Recognition of a DUF7704 domain-containing protein by a minibinder

The target was a DUF7704 domain-containing protein from Dikarya.

Target sequence: MTPTIPFAYKLFFIYIEPISALAGAYYAALEPTAYLRDLSLPSAPAPTSALGLGVTQQTTMALYQLANLYLLFALNEHLVLSSTQSLKTWRRLLFCLLVADFGHLATMAPLGARVFWAVYEWNAMVWGSVGFVYLGATMRMCFLRGVGVVDDCPGKKEH

Starting minibinder: GVAERFAEGFAAMYIALESDDPDDREEAIEDLEELLEEAEEEGDPEYDGLIAFLAFAIPMQRFLDAN

The two are predicted to dock like this:
């Protein structure tokens, strides 16, 4: 018996979230100045930009490595989840990604606590980096708790 | 330290999401609530990301566990 995974989870995890990760990869690799500038609140100080310190080679290398990991994330999420109906595989992958949501939020602490809740100050880059993480974590937690997932056991209600 | 707090959070989150025993899930959620309280009392900005995630995750876990 194969469990039925609701379309909303399939659409989000197999298509929407991987595309969002590719957008992240694009900005990190190909628009690094915009990525670094816009990943902040308007009220935050900009001391390094005021010193004329552009994107260093080391920072560029780290952003390329980040973009590569965004690509890996998008490929894994799309290809692995589209290739299986196993709830165990889905649960394990999505829990790993939920751990990554923790890590992602932790990396943003240097921007100050307001970045996590001052939604009226969020630009598009912050919405994509914080807001989308909250959305993804919500979807992952719902799936892991079984919301909408039908365990298709013949002995259940459908008799 | 911060790394230890994240490890405690991961372990409790796993139980809260994966356990079939409601008593284990409730204990795990209570552990998360204690972890959040301890992180807030530290006052160290390094914990702000952990605090934000726990402040989001704990109410979500309680809602999911009740429904």
């Amino acid at each position: 018996m194969t469990p039925t995974i609701p379309f909303a989870y399939k659409l989000f995890f197999i298509y929407i979230e991987p595309i969002s990760a590719l957008a992240g990869a694009y900005y990190a690799a190909l628009e690094p100045t915009a990525y670094l500038r816009d990943l902040s609140l308007p009220s935050a100080p900009a001391p390094t930009s005021a010193l004329g310190l552009g994107v260093t080679q080391q920072t560029t290398m780290a952003l390329y490595q980040l973009a590569n990991l965004y690509l890996l994330f998008a490929l894994n999420e799309h290809l692995v989840l589209s290739s299986t109906q196993s709830l165990k595989t889905w649960r394990r992958l999505l829990f790993c990604l939920l751990v990554a949501d923790f890590g992602h939020l932790a990396t943003m602490a240097p921007l100050g606590a307001r970045v996590f809740w001052a939604v009226y100050e969020w630009n598009a880059m912050v919405w994509g980096s914080v807001g989308f993480v909250y959305l993804g974590a919500t979807m992952r937690m719902c799936f892991l708790r079984g919301v909408g997932v039908v365990d298709d056991c013949p002995g259940k209600k459908e008799h | 330290g911060v790394a230890e707090r994240f490890a405690e959070g991961f372990a409790a989150m796993y139980i809260a999401l994966e356990s079939d025993d409601p008593d284990d899930r409730e204990e795990a959620i209570e552990d998360l609530e204690e972890l959040l309280e301890e992180a807030e009392e530290e006052g160290d900005p390094e914990y702000d990301g952990l605090i934000a995630f726990l402040a989001f995750a704990i109410p979500m876990q309680r809602f999911l566990d009740a429904n």

All structures, and all effects on binding inferred from them, were computed rather than measured.

The first step introduced A16K and F56L into the starting design, which served as the template, meaning the best design so far. With these substitutions, recognition of the target was predicted to deteriorate. In the binder's third helix, Phe56 had rested against target Tyr134, Ala137 and Thr138, while Ala16, in its first helix, had grazed target Arg145. The variant could not be placed reliably. A smaller side chain at 56, or a positive charge near the arginine, may have been responsible.

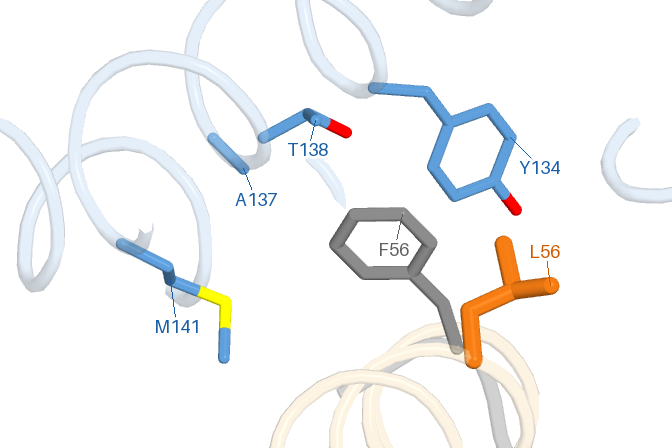
F56L overlaid on the template's pose near target Tyr134, Ala137 and Thr138, with the old side chain gray, the new one orange and target residues blue. Here and below, any dashes link polar atoms that lie close in one sampled model; a bond that most other predictions lack is treated as absent in the text.

According to the prediction, E18Y with F53L made the binder worse at holding the target. Binder Glu18 had formed a salt bridge with target Arg91, and binder Phe53 had lain against target Asp101, Phe102 and Leu105. No dependable arrangement emerged for the variant. Leucine possibly covered that patch less well than a flat ring, although the two effects could not be separated.

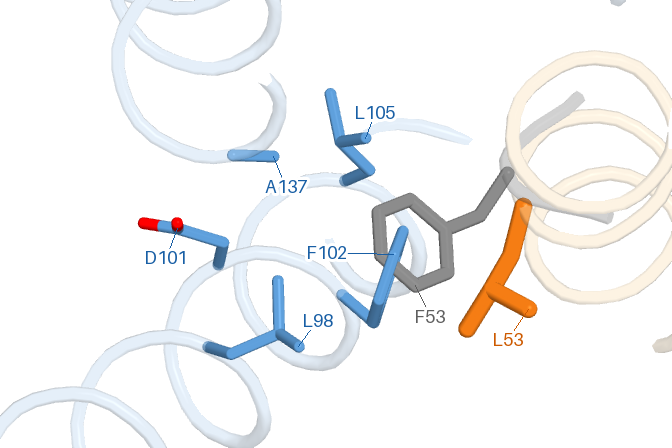
F53L beside target Asp101, Phe102 and Leu105.

The binder with M13L and L17F, both in the first helix, was expected to bind less avidly than the template. Its Met13 had touched target Leu98 and Phe102, and its Leu17 had sat among target Phe95, Met141, Leu144 and Arg145. Both replacements preserved hydrophobic character, which suggested a problem of shape, but the model was too uncertain to show where.

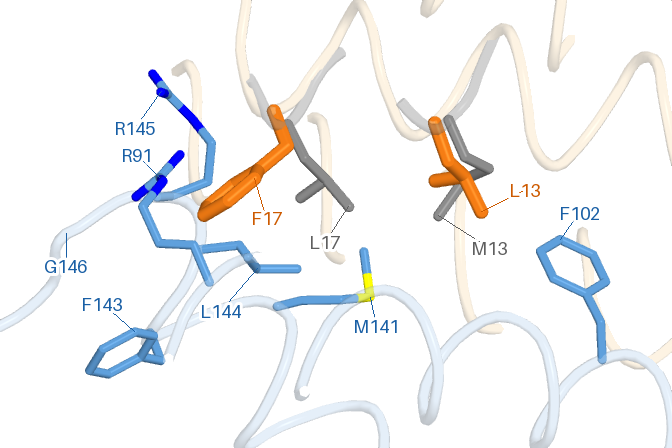
M13L and L17F overlaid on the template's pose near target Phe102, Met141, Leu144 and Arg145.

When D48L and F53L were made together, computed recognition deteriorated. Binder Asp48, in the third helix, had leaned on target Ala113, and the new contacts could not be established. A second setback involving F53L strengthened the suspicion that the surface around target Phe102 and Leu105 preferred an aromatic partner.

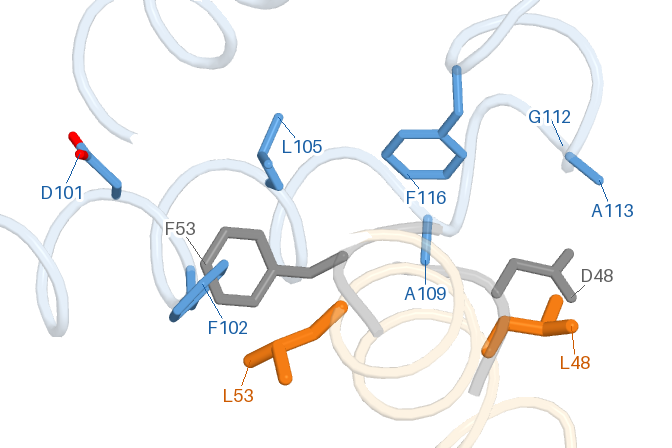
D48L and F53L with target Phe102, Leu105 and Ala113.

The next step paired F10R with F53L and, by prediction, left the binder worse at holding the target. Binder Phe10 had covered target Val99 and Phe102, a nonpolar surface offering little to a charged arginine. However, the variant had no trustworthy binding mode, and F53L alone might have explained the decline.

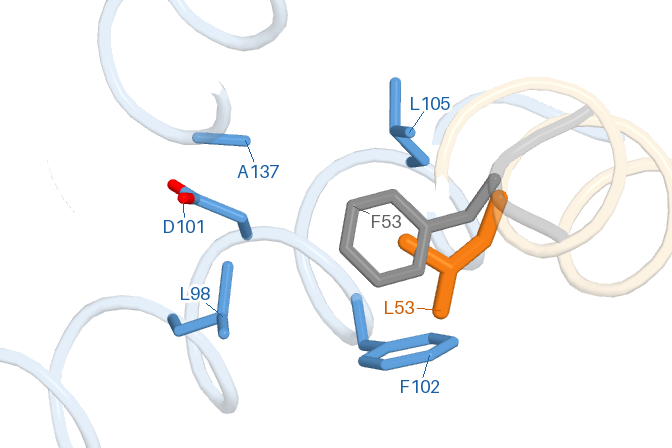
F53L superimposed on the template's pose near target Leu98, Phe102 and Leu105.

Carrying G49I and F56Q, the binder was expected to bind less avidly than the template, which remained the starting design. Its Gly49 had skimmed target Leu105, Ala106, Ala109 and Phe116. With no firm model of the variant, two explanations stayed open: a branched isoleucine may have crowded that approach, or polar glutamine may have been a poor replacement for the ring facing target Tyr134.

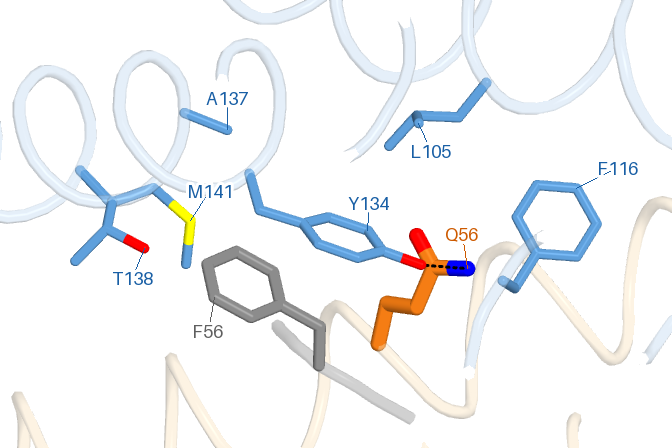
F56Q facing target Tyr134, Ala137 and Thr138.

With F10L and E18F in the first helix, recognition was predicted to improve. Binder Leu10 retained the contacts with target Val99 and Phe102. Binder Phe18 gave up the salt bridge but lay against target Arg91, Phe95 and Leu144. Elsewhere, binder Phe6 shifted from target Ala106 to Gly103, and binder Gln61 drew away from target Met141. Broader nonpolar packing plausibly outweighed the lost ion pair, though neither substitution was tested alone. This variant became the template.

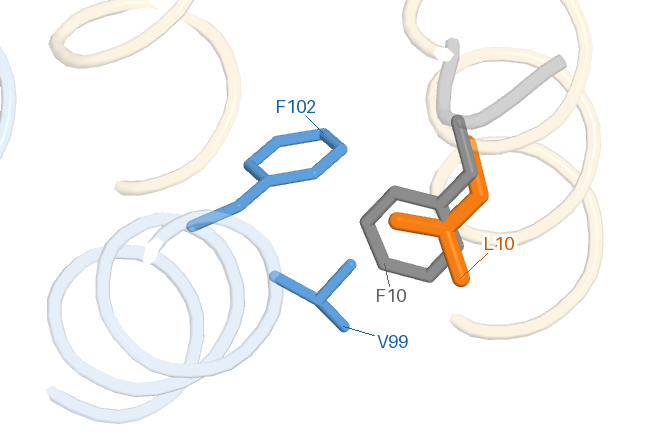
F10L against target Val99 and Phe102.

According to the prediction, L17F alone made the binder far better at holding the target. Binder Leu17 had contacted target Phe95, Leu144 and Arg145, with a backbone hydrogen bond to the arginine. Phenylalanine lost that bond but kept the packing and also reached target Leu98 and Met141, apparently filling a hydrophobic hollow more completely. Among the neighbouring adjustments, binder Met13 gained target Phe95 and Val99, binder Phe18 exchanged target Leu144 for Arg92, and binder Leu10 left target Phe102.

L17F was carried forward. In hindsight, M13L was the likelier liability in the third step, although the template had since changed.

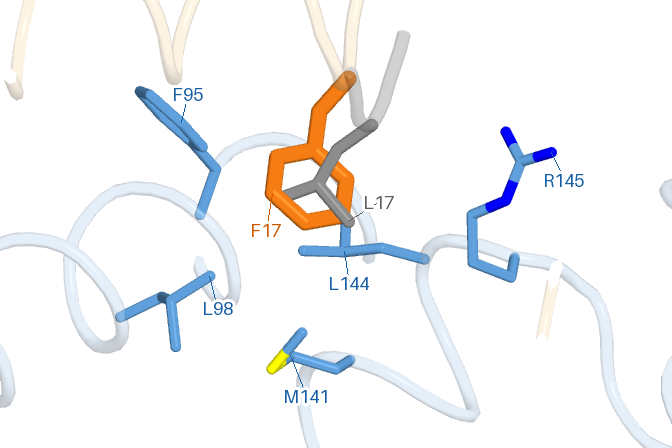
L17F among target Phe95, Leu98, Met141, Leu144 and Arg145.

The binder with L10Y and G49A was expected to bind far less avidly than the new template. Its Leu10 had rested on target Val99, and its Gly49 had lain near target Ala106 and Phe116. The variant's position could not be resolved. Both substitutions added bulk, and tyrosine also brought a hydroxyl toward a nonpolar patch, so either might have disturbed the fit.

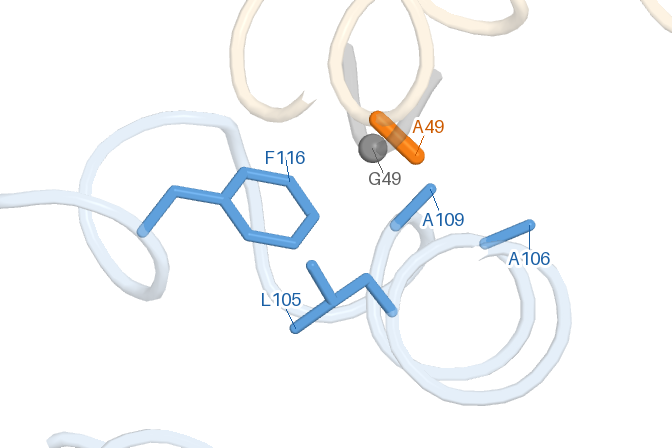
G49A near target Leu105, Ala106, Ala109 and Phe116.

Once L54K and F56Q were made in the third helix, modelled recognition deteriorated sharply. Binder Leu54 had touched target Phe102, and binder Phe56 had covered the patch around target Ala137. No credible complex was obtained. Placing charged or polar groups at these sites probably incurred a cost in shedding water while sacrificing hydrophobic contact.

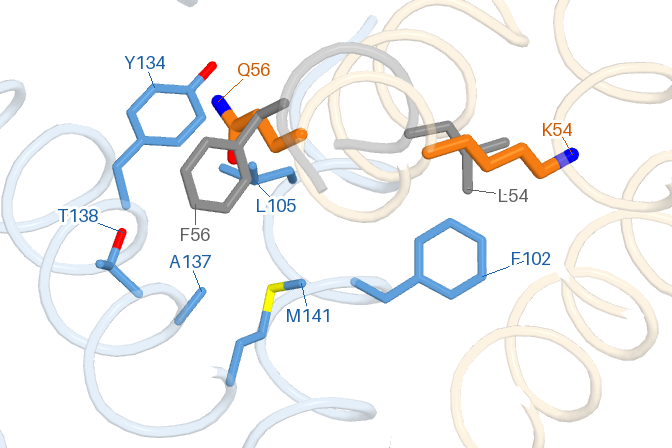
L54K and F56Q overlaid on the template's pose near target Phe102, Tyr134 and Ala137.

Y14V with L50M, by prediction, made the binder much worse at holding the target. Binder Tyr14 had met target Phe95, and binder Leu50 had met target Phe102, but the replacements could not be located with confidence. Valine is short and favors helices less than tyrosine does, making it a plausible cause, though the more flexible methionine could not be excluded.

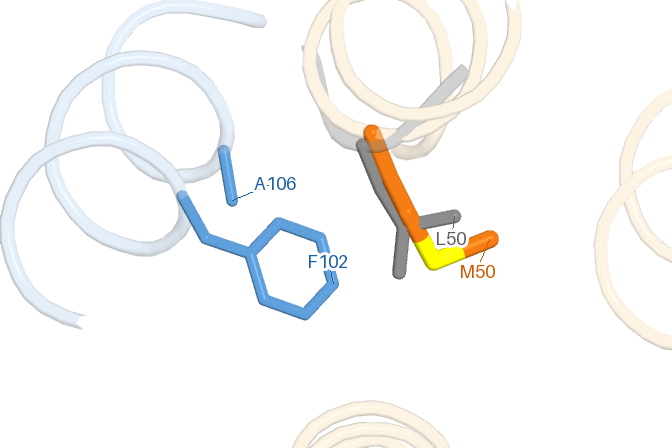
L50M superimposed on the template's pose beside target Phe102 and Ala106.

Bearing L50Q and A52I, the binder was expected to bind far less avidly than the template. Its Gln50 kept target Phe102 and added Ala106, while its Ile52 kept target Phe116 and added Tyr134. The contacts alone therefore did not explain the loss. Burial of a polar amide, or strain from a branched residue in the third helix, may have contributed.

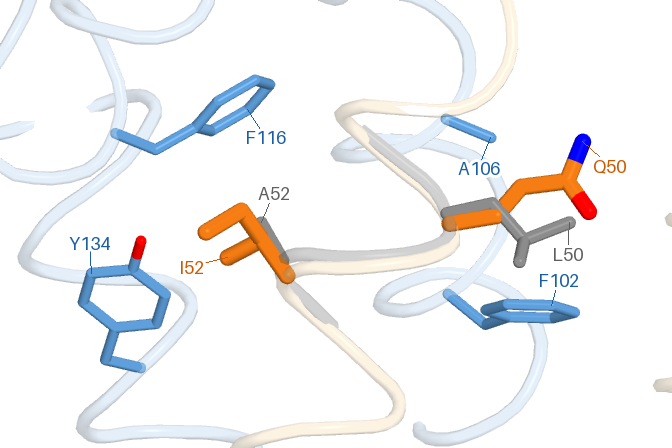
L50Q and A52I with target Phe102, Ala106, Phe116 and Tyr134.

With F6D and D65M, recognition was predicted to deteriorate greatly. Binder Phe6 had lain over target Phe102 and Gly103, and binder Asp65 had formed a salt bridge with target Arg145. The variant yielded no reliable geometry. One substitution put a charge at a nonpolar site and the other removed a complementary charge, so both could have been costly.

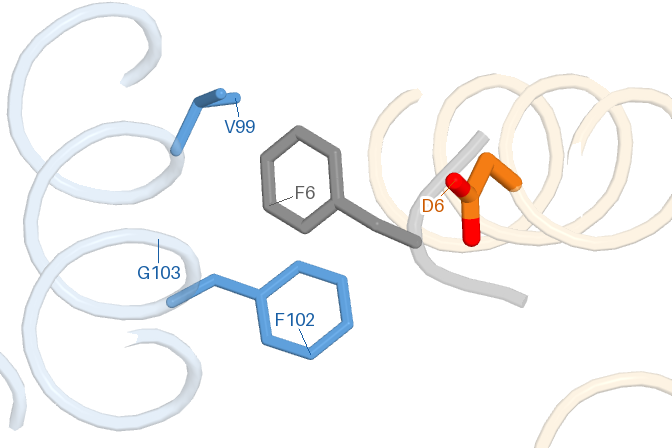
F6D overlaid on the template's pose near target Val99, Phe102 and Gly103.

According to the prediction, A16Y with Q61A made the binder better at holding the target. Where binder Ala16 had scarcely reached target Arg145, tyrosine lay against it and formed a hydrogen bond. Binder Gln61 had met target Met141 in some models, whereas alanine only brushed it, and binder Leu54 lost contact with target Phe102. A ring bearing a hydroxyl suits arginine's flat, hydrogen-bonding head, which offered a plausible explanation, but this step did not isolate it. Both substitutions entered the template.

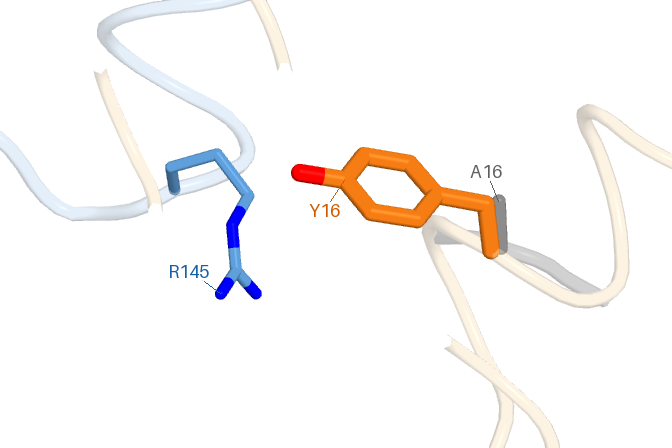
A16Y beside target Arg145.

The binder with D48I and A52Y was expected to bind about as avidly as the template. Its residue 48 extended from target Ala113 to Ala109 and Phe116 as well, and its residue 52 added target Ala113 and Trp117 to Phe116. This region seemed to accommodate larger side chains without any net reward, and the pair was not retained.

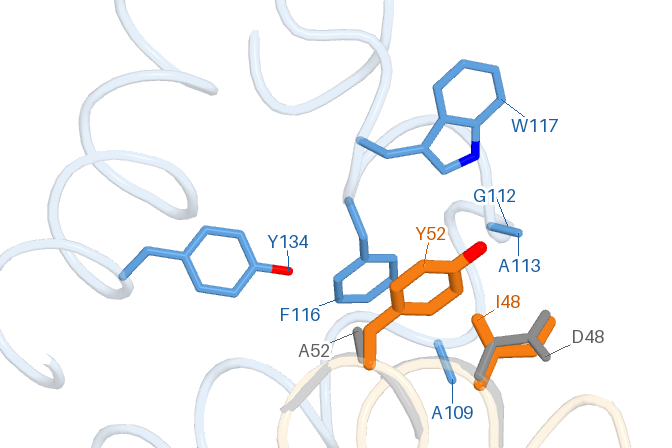
D48I and A52Y with target Ala109, Ala113, Phe116 and Trp117.

When L32M was combined with the reversion A61Q, computed recognition deteriorated. Binder residue 32, in the second helix, had no consistent target contact before or after. The restored glutamine only grazed target Met141, which binder Phe56 now also touched. These contacts gave no clear explanation. Alanine may have been useful at 61, or methionine may have unsettled the binder's own packing.

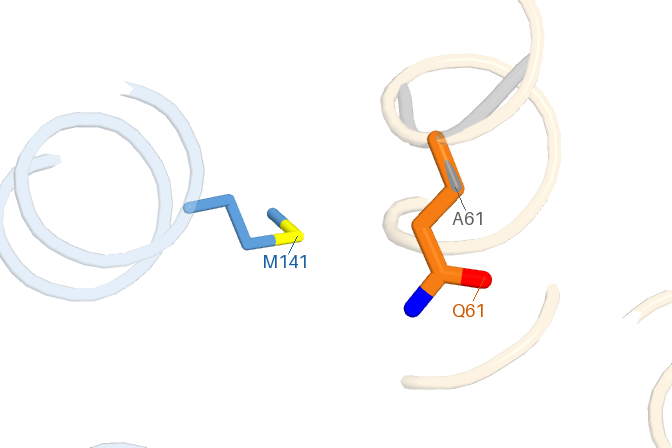
A61Q near target Met141.

R25S, by prediction, left the binder essentially no better or worse at holding the target. Binder Arg25, in the second helix, had been close to the similarly charged target Arg145, whereas serine made no lasting contact. The apparent repulsion had probably cost little, and the template kept its arginine.

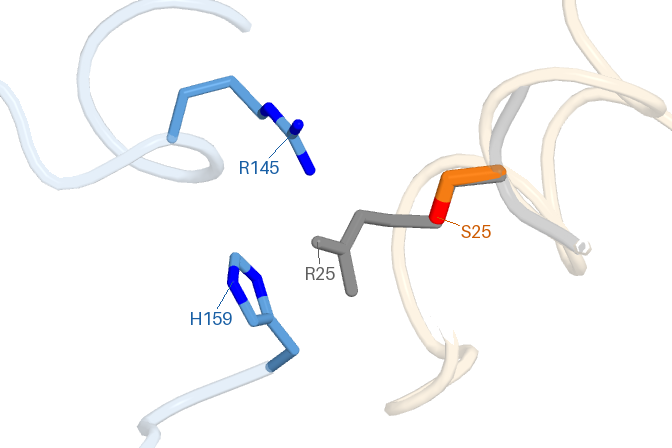
R25S with target Arg145 and His159.

The binder with D48E and G49A was expected to bind far less avidly than the template. Its Glu48 touched target Ala113 just as aspartate had, while Ala49 now pressed on target Ala106 and Phe116, which glycine had only skimmed. Binder Phe56 gained target Met141, but binder Phe6 lost target Gly103, and binder Leu10 and Met13 lost target Phe95. The added methyl group may have wedged the surfaces apart. That reading fitted every replacement of binder Gly49, although none was made alone.

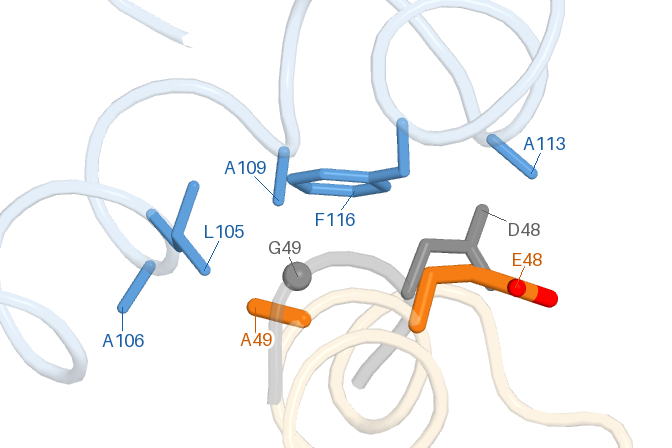
D48E and G49A near target Ala106, Ala113 and Phe116.

The best design overall carried F10L, A16Y, L17F, E18F and Q61A. Its interface was modelled with confidence, and it was predicted to bind far better than the starting design.

Final sequence: GVAERFAEGLAAMYIYFFSDDPDDREEAIEDLEELLEEAEEEGDPEYDGLIAFLAFAIPMARFLDAN

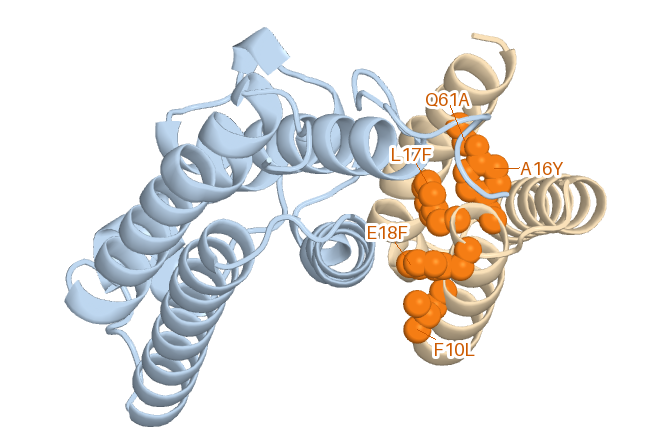
The final complex, with the target pale blue, the binder pale orange and side chains that differ from the start as orange spheres.

The predictions favored a largely hydrophobic face built from the binder's first and third helices. The clearest preference was for phenylalanine at binder position 17, among target Phe95, Leu98, Met141, Leu144 and Arg145. Binder Leu10 and Phe18 were favored as a pair, and joined Met13 and Tyr14 around target Phe95. Binder Phe6, Met13, Leu50 and Phe53 surrounded target Phe102, binder Phe56 covered target Tyr134, Ala137 and Thr138, and binder Ala57, Met60 and Leu64, never varied, met target Met141. Polar recognition centered on target Arg145, through a salt bridge from binder Asp65 and a hydrogen bond from binder Tyr16, which was favored together with Ala61.

The predictions disfavored variants that put polar or charged residues at binder positions 6, 10, 50, 54 or 56, removed the rings at 14, 53 or 56, replaced Met13 with leucine, or enlarged Gly49, although all this evidence came from paired substitutions. Extra bulk at 48 and 52, or removal of the charge at 25, brought no computed advantage. What they favored was an aromatic side chain where a hollow appeared to have room for one, and glycine where the binder seemed to pass too close for anything larger.